# Reshaping a nanobody against a YopX domain protein

Our target is a YopX protein domain-containing protein from a Bacteroidales bacterium, and the sequence may cover just one domain. The site combines strands and loops, with exposed hydrophobic side chains beside an acidic one.

Target: MEKLISWKRGIFSRTYTFYSNSLEIGFLKIGAWSNNAKGSINGKEYEFITKGLFKQETSIIDCKISSIVGTIIYNSWKSKAIIKLVDGTEYNWQYTNFWHTKWSLNKELYFINYKGSCFKGEIVSYISDELLIISGLFISNYYSQKNAAAAVT

Starting nanobody: QVQLQESGGGLVQAGGSLRLSCAASGSGLRVNVMGWYRQAPGKQRELVAAIFSSGSTIYANSVKGRFTISRDNAANTVYLQMNSLKPEDTAVYYCNVLAPVRGGPDPQYWGQGTQVTVSS

Predicted structure:
């Protein structure tokens, strides 16, 4: 069963807001000094904590139980990532077009498809998992910030 | 119960073309996502292309511009037109489909696979 979600972010905001049927259903708030973040959809809250210098990883914490529920592992030179859930399930994250305005998160045919810019976008999900929906946008923001930092050095 | 029937594999010289077909059948069947995966000897299975009920498509970088995925929604059939074939395309190609069901996780079904061999 597919889910249709949109997101918006103001020009000066670090917060993405998620919408379904024009109703606000959640957010992803990026921290000011890090690649850390807090996100929520339908009252399910997660925290994203990024560590490391050269080989960075992001831990995903379920705020309700205060436990790590997954880890994001980056392949920065290919602009890809893997989400490993604590049950051993793995999802691949990748851009799907040259302009990096489309990307997907998938395990086999279980897809979450994203398209958009830094200010707004659309999500078509074939996976009913709020953590994964939020994570796909988090990773796009991670690479957007990392690519911007590389361009100024 | 969903059944998948694949066809169109075989042996072809480099630069040639093949067209794979996969028909999904079952009572009351609706298919959200259809796709092709491939597995070469000694390698992991990898996505080749996916097509969604909306008509949008995703391709692996290695096949963009050479392969075209399409679907016939009325027949629940997915096609893969493979042009400009290279020896590196040699693999077993698997059709798969994601079909929604009421009251549960949407099941995914896999074909038996069809061999594509590209000789140099």

Numbering runs sequentially along each chain, without an antibody scheme. Every structure and effect here comes from computational prediction, not measurement. We compare each candidate with the working design, the best so far.

## Arg30 to Val and Val33 to Pro

We begin in CDR1, where Arg30 has no lasting target contact and Val33 rests against the target's Leu109 and Tyr126. The pair is predicted to be very damaging. No reliable binding arrangement emerges. Proline may distort the backbone beside that hydrophobic patch, though losing the arginine could also matter.

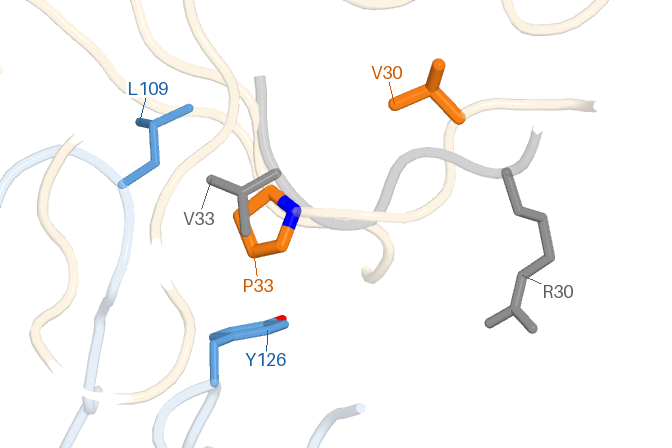
Val33 to Pro and Arg30 to Val, overlaid on the earlier pose near Leu109 and Tyr126, with old side chains gray, new ones orange and target residues blue. Dashes in these pictures mark polar contacts in a single prediction; the description keeps to bonds found in a majority of the models.

## Val33 to Trp and Ile58 to Thr

Val33 changes again, now with Ile58, a CDR2 residue lying against the target's Thr96 and Phe111. This candidate is expected to be a much weaker binder. Its placement is uncertain. Tryptophan may be too bulky for valine's space, while threonine offers less hydrophobic surface than isoleucine.

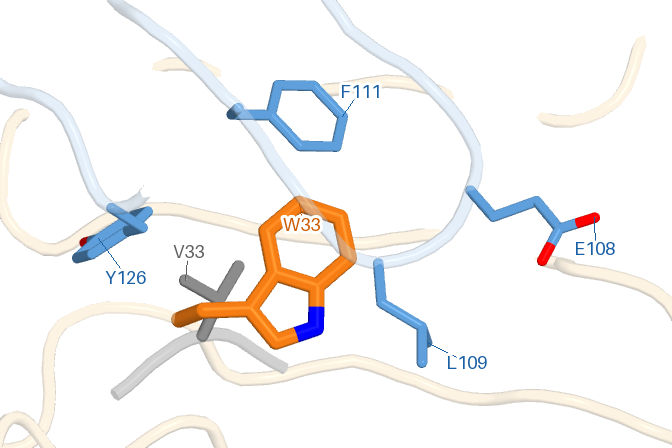
Val33 to Trp near the target's Glu108, Leu109, Phe111 and Tyr126.

## Phe52 to Asp and Asp106 to Ser

Phe52, in CDR2, contacts the target's Phe111, Asn113 and Tyr126. Asp106, in CDR3, hydrogen-bonds to the target's Met1 backbone and, through its own backbone, to Tyr110. These replacements are predicted to weaken binding sharply. The model cannot settle on a complex, plausibly because burying a charge between aromatic rings is costly.

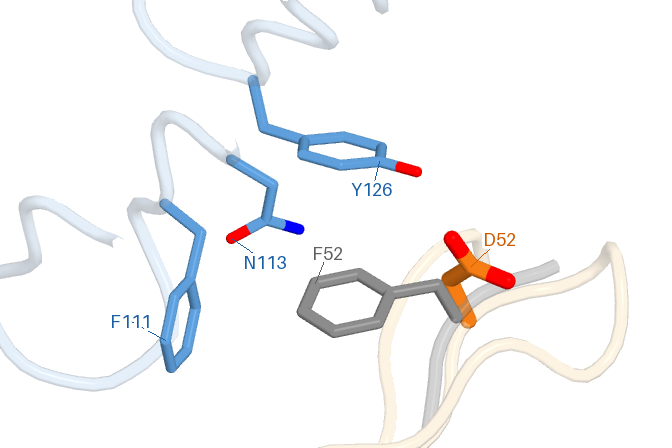
Phe52 to Asp, overlaid on the earlier pose beside the target's Phe111, Asn113 and Tyr126.

## Ile58 to Ser and Pro100 to Val

Ile58 covers the target's Thr96 and Phe111, while Pro100 in CDR3 only grazes its Met1. We expect this combination to hurt badly. Valine does settle against Met1, but serine keeps no consistent contact. The lost cover over Phe111 probably outweighs the gain.

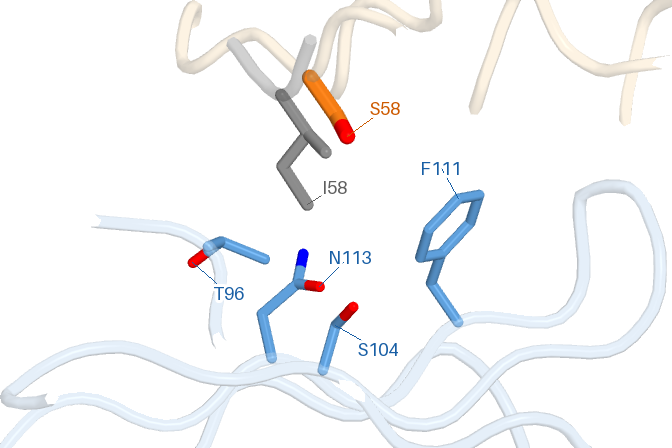
Ile58 to Ser near the target's Thr96, Ser104, Phe111 and Asn113.

## Ser53 to Asn and Asn96 to Trp

Ser53, in CDR2, brushes the target's Glu2 and Tyr126, and Asn96, at the base of CDR3, sits against its Leu109. A far weaker binder is expected. No trustworthy complex forms in the model. Both side chains grow, and tryptophan especially may crowd Leu109.

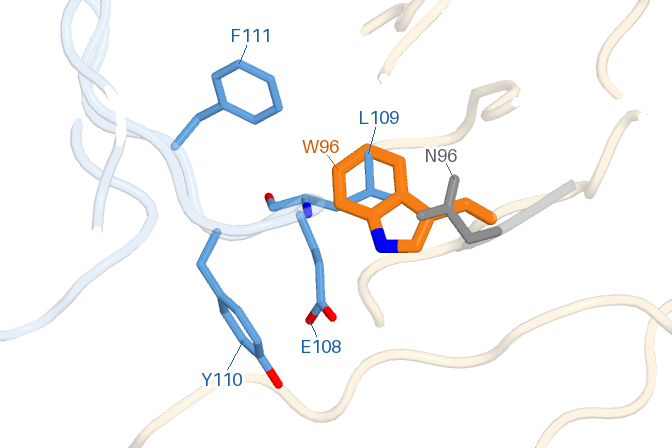
Asn96 to Trp, overlaid on the earlier pose near the target's Glu108, Leu109, Tyr110 and Phe111.

## Asn96 to Ser and Asp106 to Pro

Here we alter Asn96's contact with the target's Leu109, along with Asp106, which bonds to its Met1 and Tyr110. The candidate is predicted to weaken binding. Serine still meets Leu109 and proline keeps the backbone bond to Tyr110, but the Met1 bond disappears. So does the bond from the binder's Gln108 to the target's Glu108. New contacts elsewhere, including the binder's Leu47 against the target's Phe111, apparently fail to compensate.

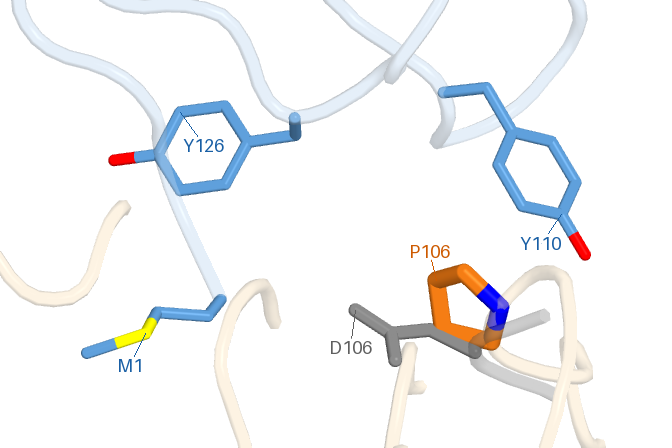
Asp106 to Pro near the target's Met1, Tyr110 and Tyr126.

## Val33 to Ala and Phe52 to Tyr

Both original residues touch the target's Tyr126, with Val33 also reaching its Leu109 and Phe52 its Phe111 and Asn113. The pair is predicted to be severely damaging. We get no dependable pose. Alanine may leave a cavity, or tyrosine's hydroxyl may not fit, so even modest changes deserve caution here.

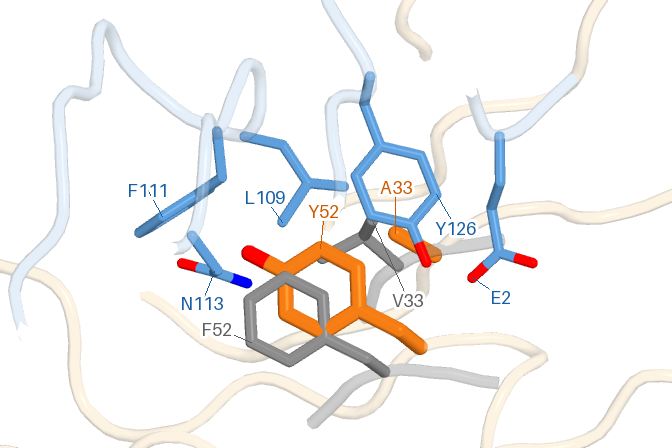
Phe52 to Tyr and Val33 to Ala near the target's Glu2, Leu109, Phe111, Asn113 and Tyr126.

## Leu98 to Tyr and Gln108 to Tyr

These CDR3 residues both lean on the target's Leu109 and Tyr110. Gln108 also hydrogen-bonds to the target's Glu108 and Leu109 backbone. Two tyrosines are expected to hurt considerably. The docking becomes uncertain, perhaps because the rings crowd each other and cannot reproduce glutamine's bonds. We still have the starting nanobody as our working design.

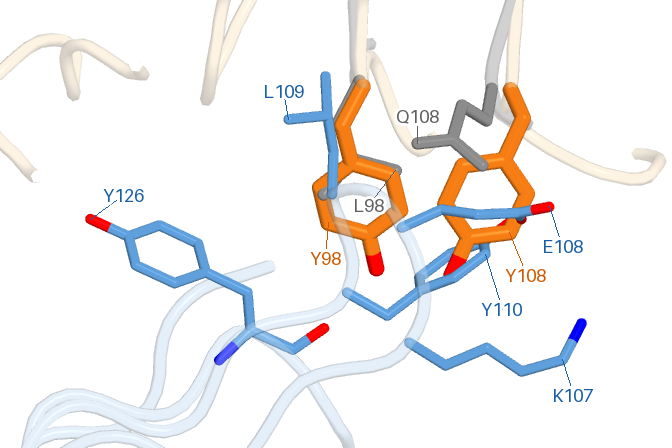
Gln108 to Tyr and Leu98 to Tyr, overlaid on the earlier pose near the target's Lys107 through Tyr110 and Tyr126.

## Ser54 to Thr and Pro100 to Gly

Ser54, in CDR2, has no persistent target contact, and Pro100 just skims the target's Met1. This pair is predicted to be advantageous, and both replacements enter the working design. Threonine reaches the target's Val124, and neighboring Ser53 gains side-chain and backbone hydrogen bonds to its Tyr126. Glycine makes no stable contact, and the binder's Ala50 and Gln108 lose some packing. Threonine's extra methyl may seat CDR2 better, although a more flexible CDR3 could contribute.

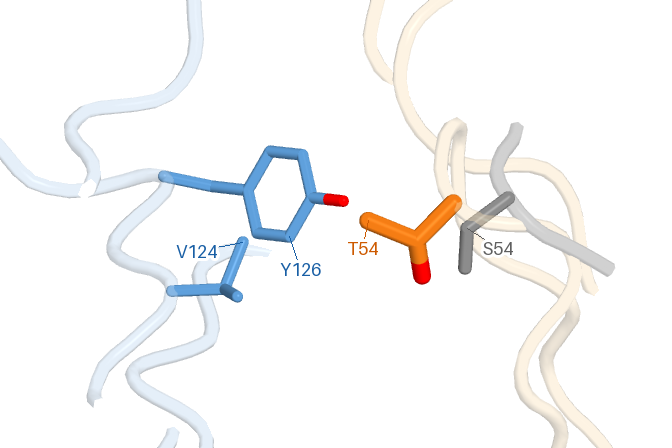
Ser54 to Thr beside the target's Val124 and Tyr126.

## Asn96 to Val and Pro107 to Arg

Asn96 rests on the target's Leu109, while Pro107 in CDR3 lightly touches its Tyr110. We expect a stronger binder, so both replacements carry forward. The new residues keep the same partners, though Asp106 loses its backbone bond to the target's Tyr110. Contacts alone do not explain the gain. Valine, compact and nonpolar, may suit leucine better than polar asparagine and serine or bulky tryptophan.

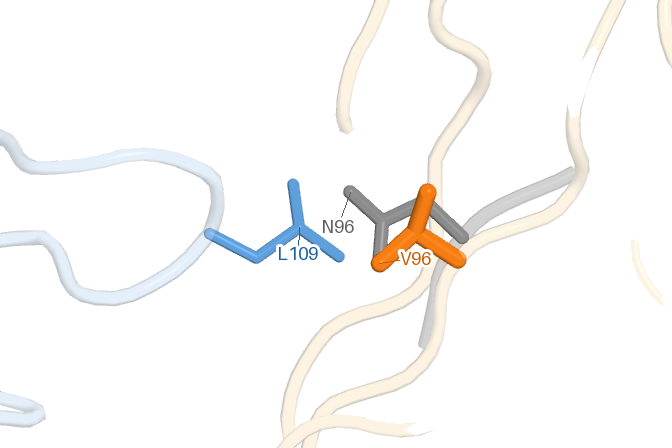
Asn96 to Val beside the target's Leu109.

## Thr54 to Ala and Gln108 to Glu

Thr54 contacts the target's Val124, and Gln108 hydrogen-bonds with its Glu108, Leu109 and Tyr110. These replacements are predicted to weaken binding greatly. No convincing complex remains. Alanine may fall short of Val124, while glutamate gives up the amide's hydrogen-bond donor and could repel the target's Glu108.

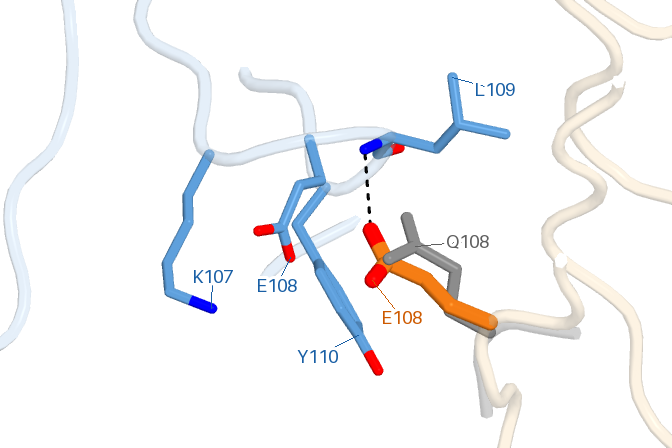
Gln108 to Glu near the target's Lys107, Glu108, Leu109 and Tyr110.

## Met34 to Tyr and Thr54 to Ile

Met34, in CDR1, has only a glancing contact with the target's Leu109, and Thr54 sits against its Val124. The pair is expected to help and joins the working design. Tyrosine remains marginal to the interface, isoleucine keeps the Val124 contact, and the binder's Gln108 loses its backbone bond to the target's Tyr110. A larger nonpolar surface against Val124 is a plausible reason, but we cannot separate it from tyrosine's effect.

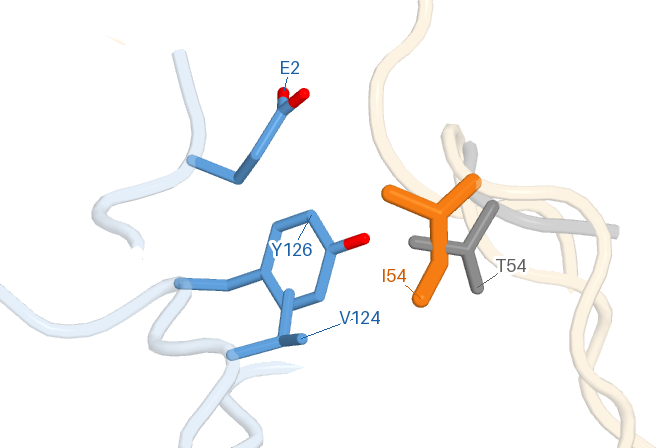
Thr54 to Ile near the target's Glu2, Val124 and Tyr126.

## Asp106 to Trp and Gln108 to Lys

Asp106 bonds to the target's Met1 backbone, and Gln108 to its Glu108 and Leu109 backbone. The prediction is that this candidate is highly damaging. Its position on the target is unresolved. Lysine might seem a natural partner for glutamate, but it may miss glutamine's geometry, and tryptophan cannot accept a hydrogen bond as aspartate does.

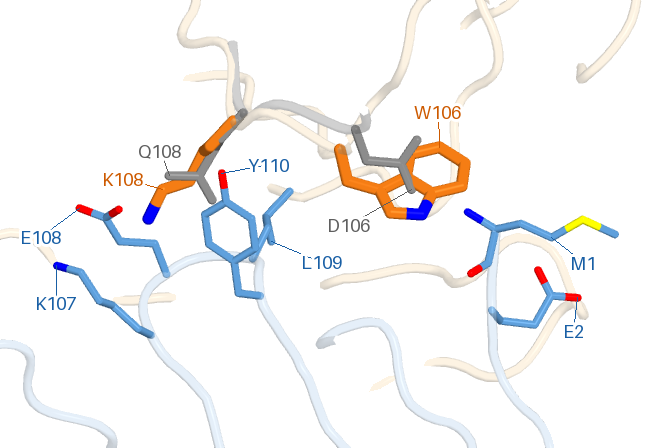
Gln108 to Lys and Asp106 to Trp, overlaid on the earlier pose near the target's Met1, Glu2 and Lys107 through Tyr110.

## Tyr34 to Phe and Ser53 to Lys

Tyr34 grazes the target's Leu109, while Ser53 now hydrogen-bonds to its Glu2 and Tyr126. A much weaker binder is expected. Phenylalanine keeps the faint Leu109 contact, but lysine loses serine's bonds and merely brushes Tyr126. That loss is the likelier cause, suggesting that a short hydroxyl suits this spot better than a long, charged side chain.

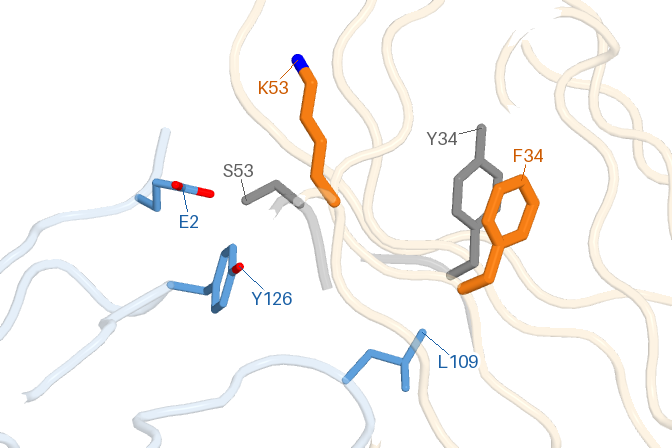
Ser53 to Lys and Tyr34 to Phe near the target's Glu2, Leu109 and Tyr126.

## Phe52 to Leu and Asp106 to Leu

Phe52 spans the target's Phe111, Asn113 and Tyr126, and Asp106 holds its Met1 backbone. Two leucines are predicted to weaken binding substantially. Leu52 no longer reaches Phe111, and Leu106 trades the Met1 bond for contact with Tyr126. The binder's Ala50 and Leu98 gain packing, but Ser53 loses its backbone bond and Trp110 leaves the target's Glu108. Hydrophobicity alone seems no substitute for the ring's reach and aspartate's bond.

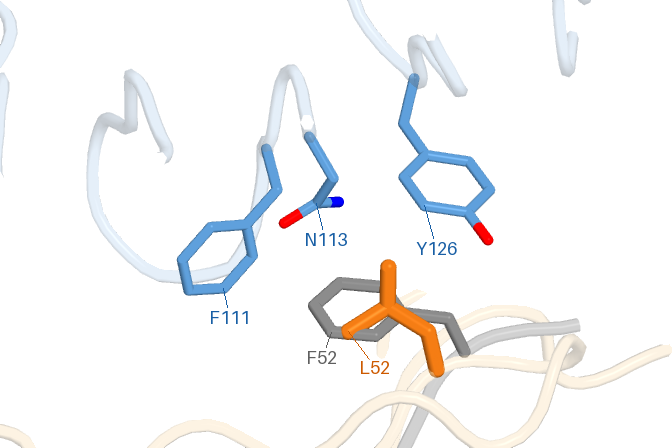
Phe52 to Leu beside the target's Phe111, Asn113 and Tyr126.

## What this target wants

Our best design carries Met34 to Tyr, Ser54 to Ile, Asn96 to Val, Pro100 to Gly and Pro107 to Arg. It is expected to be a much stronger binder than the starting nanobody, and its interface is modelled with confidence.

Final nanobody: QVQLQESGGGLVQAGGSLRLSCAASGSGLRVNVYGWYRQAPGKQRELVAAIFSIGSTIYANSVKGRFTISRDNAANTVYLQMNSLKPEDTAVYYCVVLAGVRGGPDRQYWGQGTQVTVSS

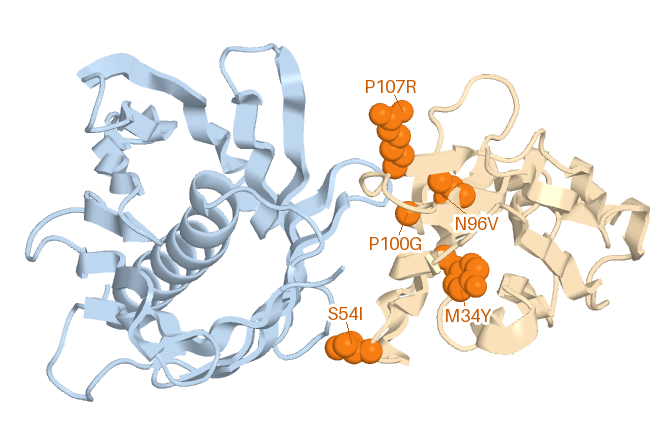
The final complex, with the target pale blue, the binder pale orange and side chains differing from the start as orange spheres.

Because replacements came in pairs, each position's preference is an inference. The predictions favor closely fitted hydrophobic cover. The binder's Val33, Val96 and Leu98 surround the target's Leu109, Phe52 bridges its Phe111 and Tyr126, Ile58 also covers Phe111, and Ile54 reaches Val124.

Around that core, they favor specific polar partners: Ser53 for the target's Glu2 and Tyr126, Asp106 for its Met1 backbone, and Gln108 for its Glu108 and Leu109 backbone. The framework's Tyr37 and Trp110 also hold the target's Glu108.

The predictions argue against large rings at binder positions 33, 96 and 98, smaller polar residues at 58, charges at 53 or 108, and replacing Phe52 or Asp106. They favor keeping those anchors and refining the fit with aliphatic side chains at 54 and 96.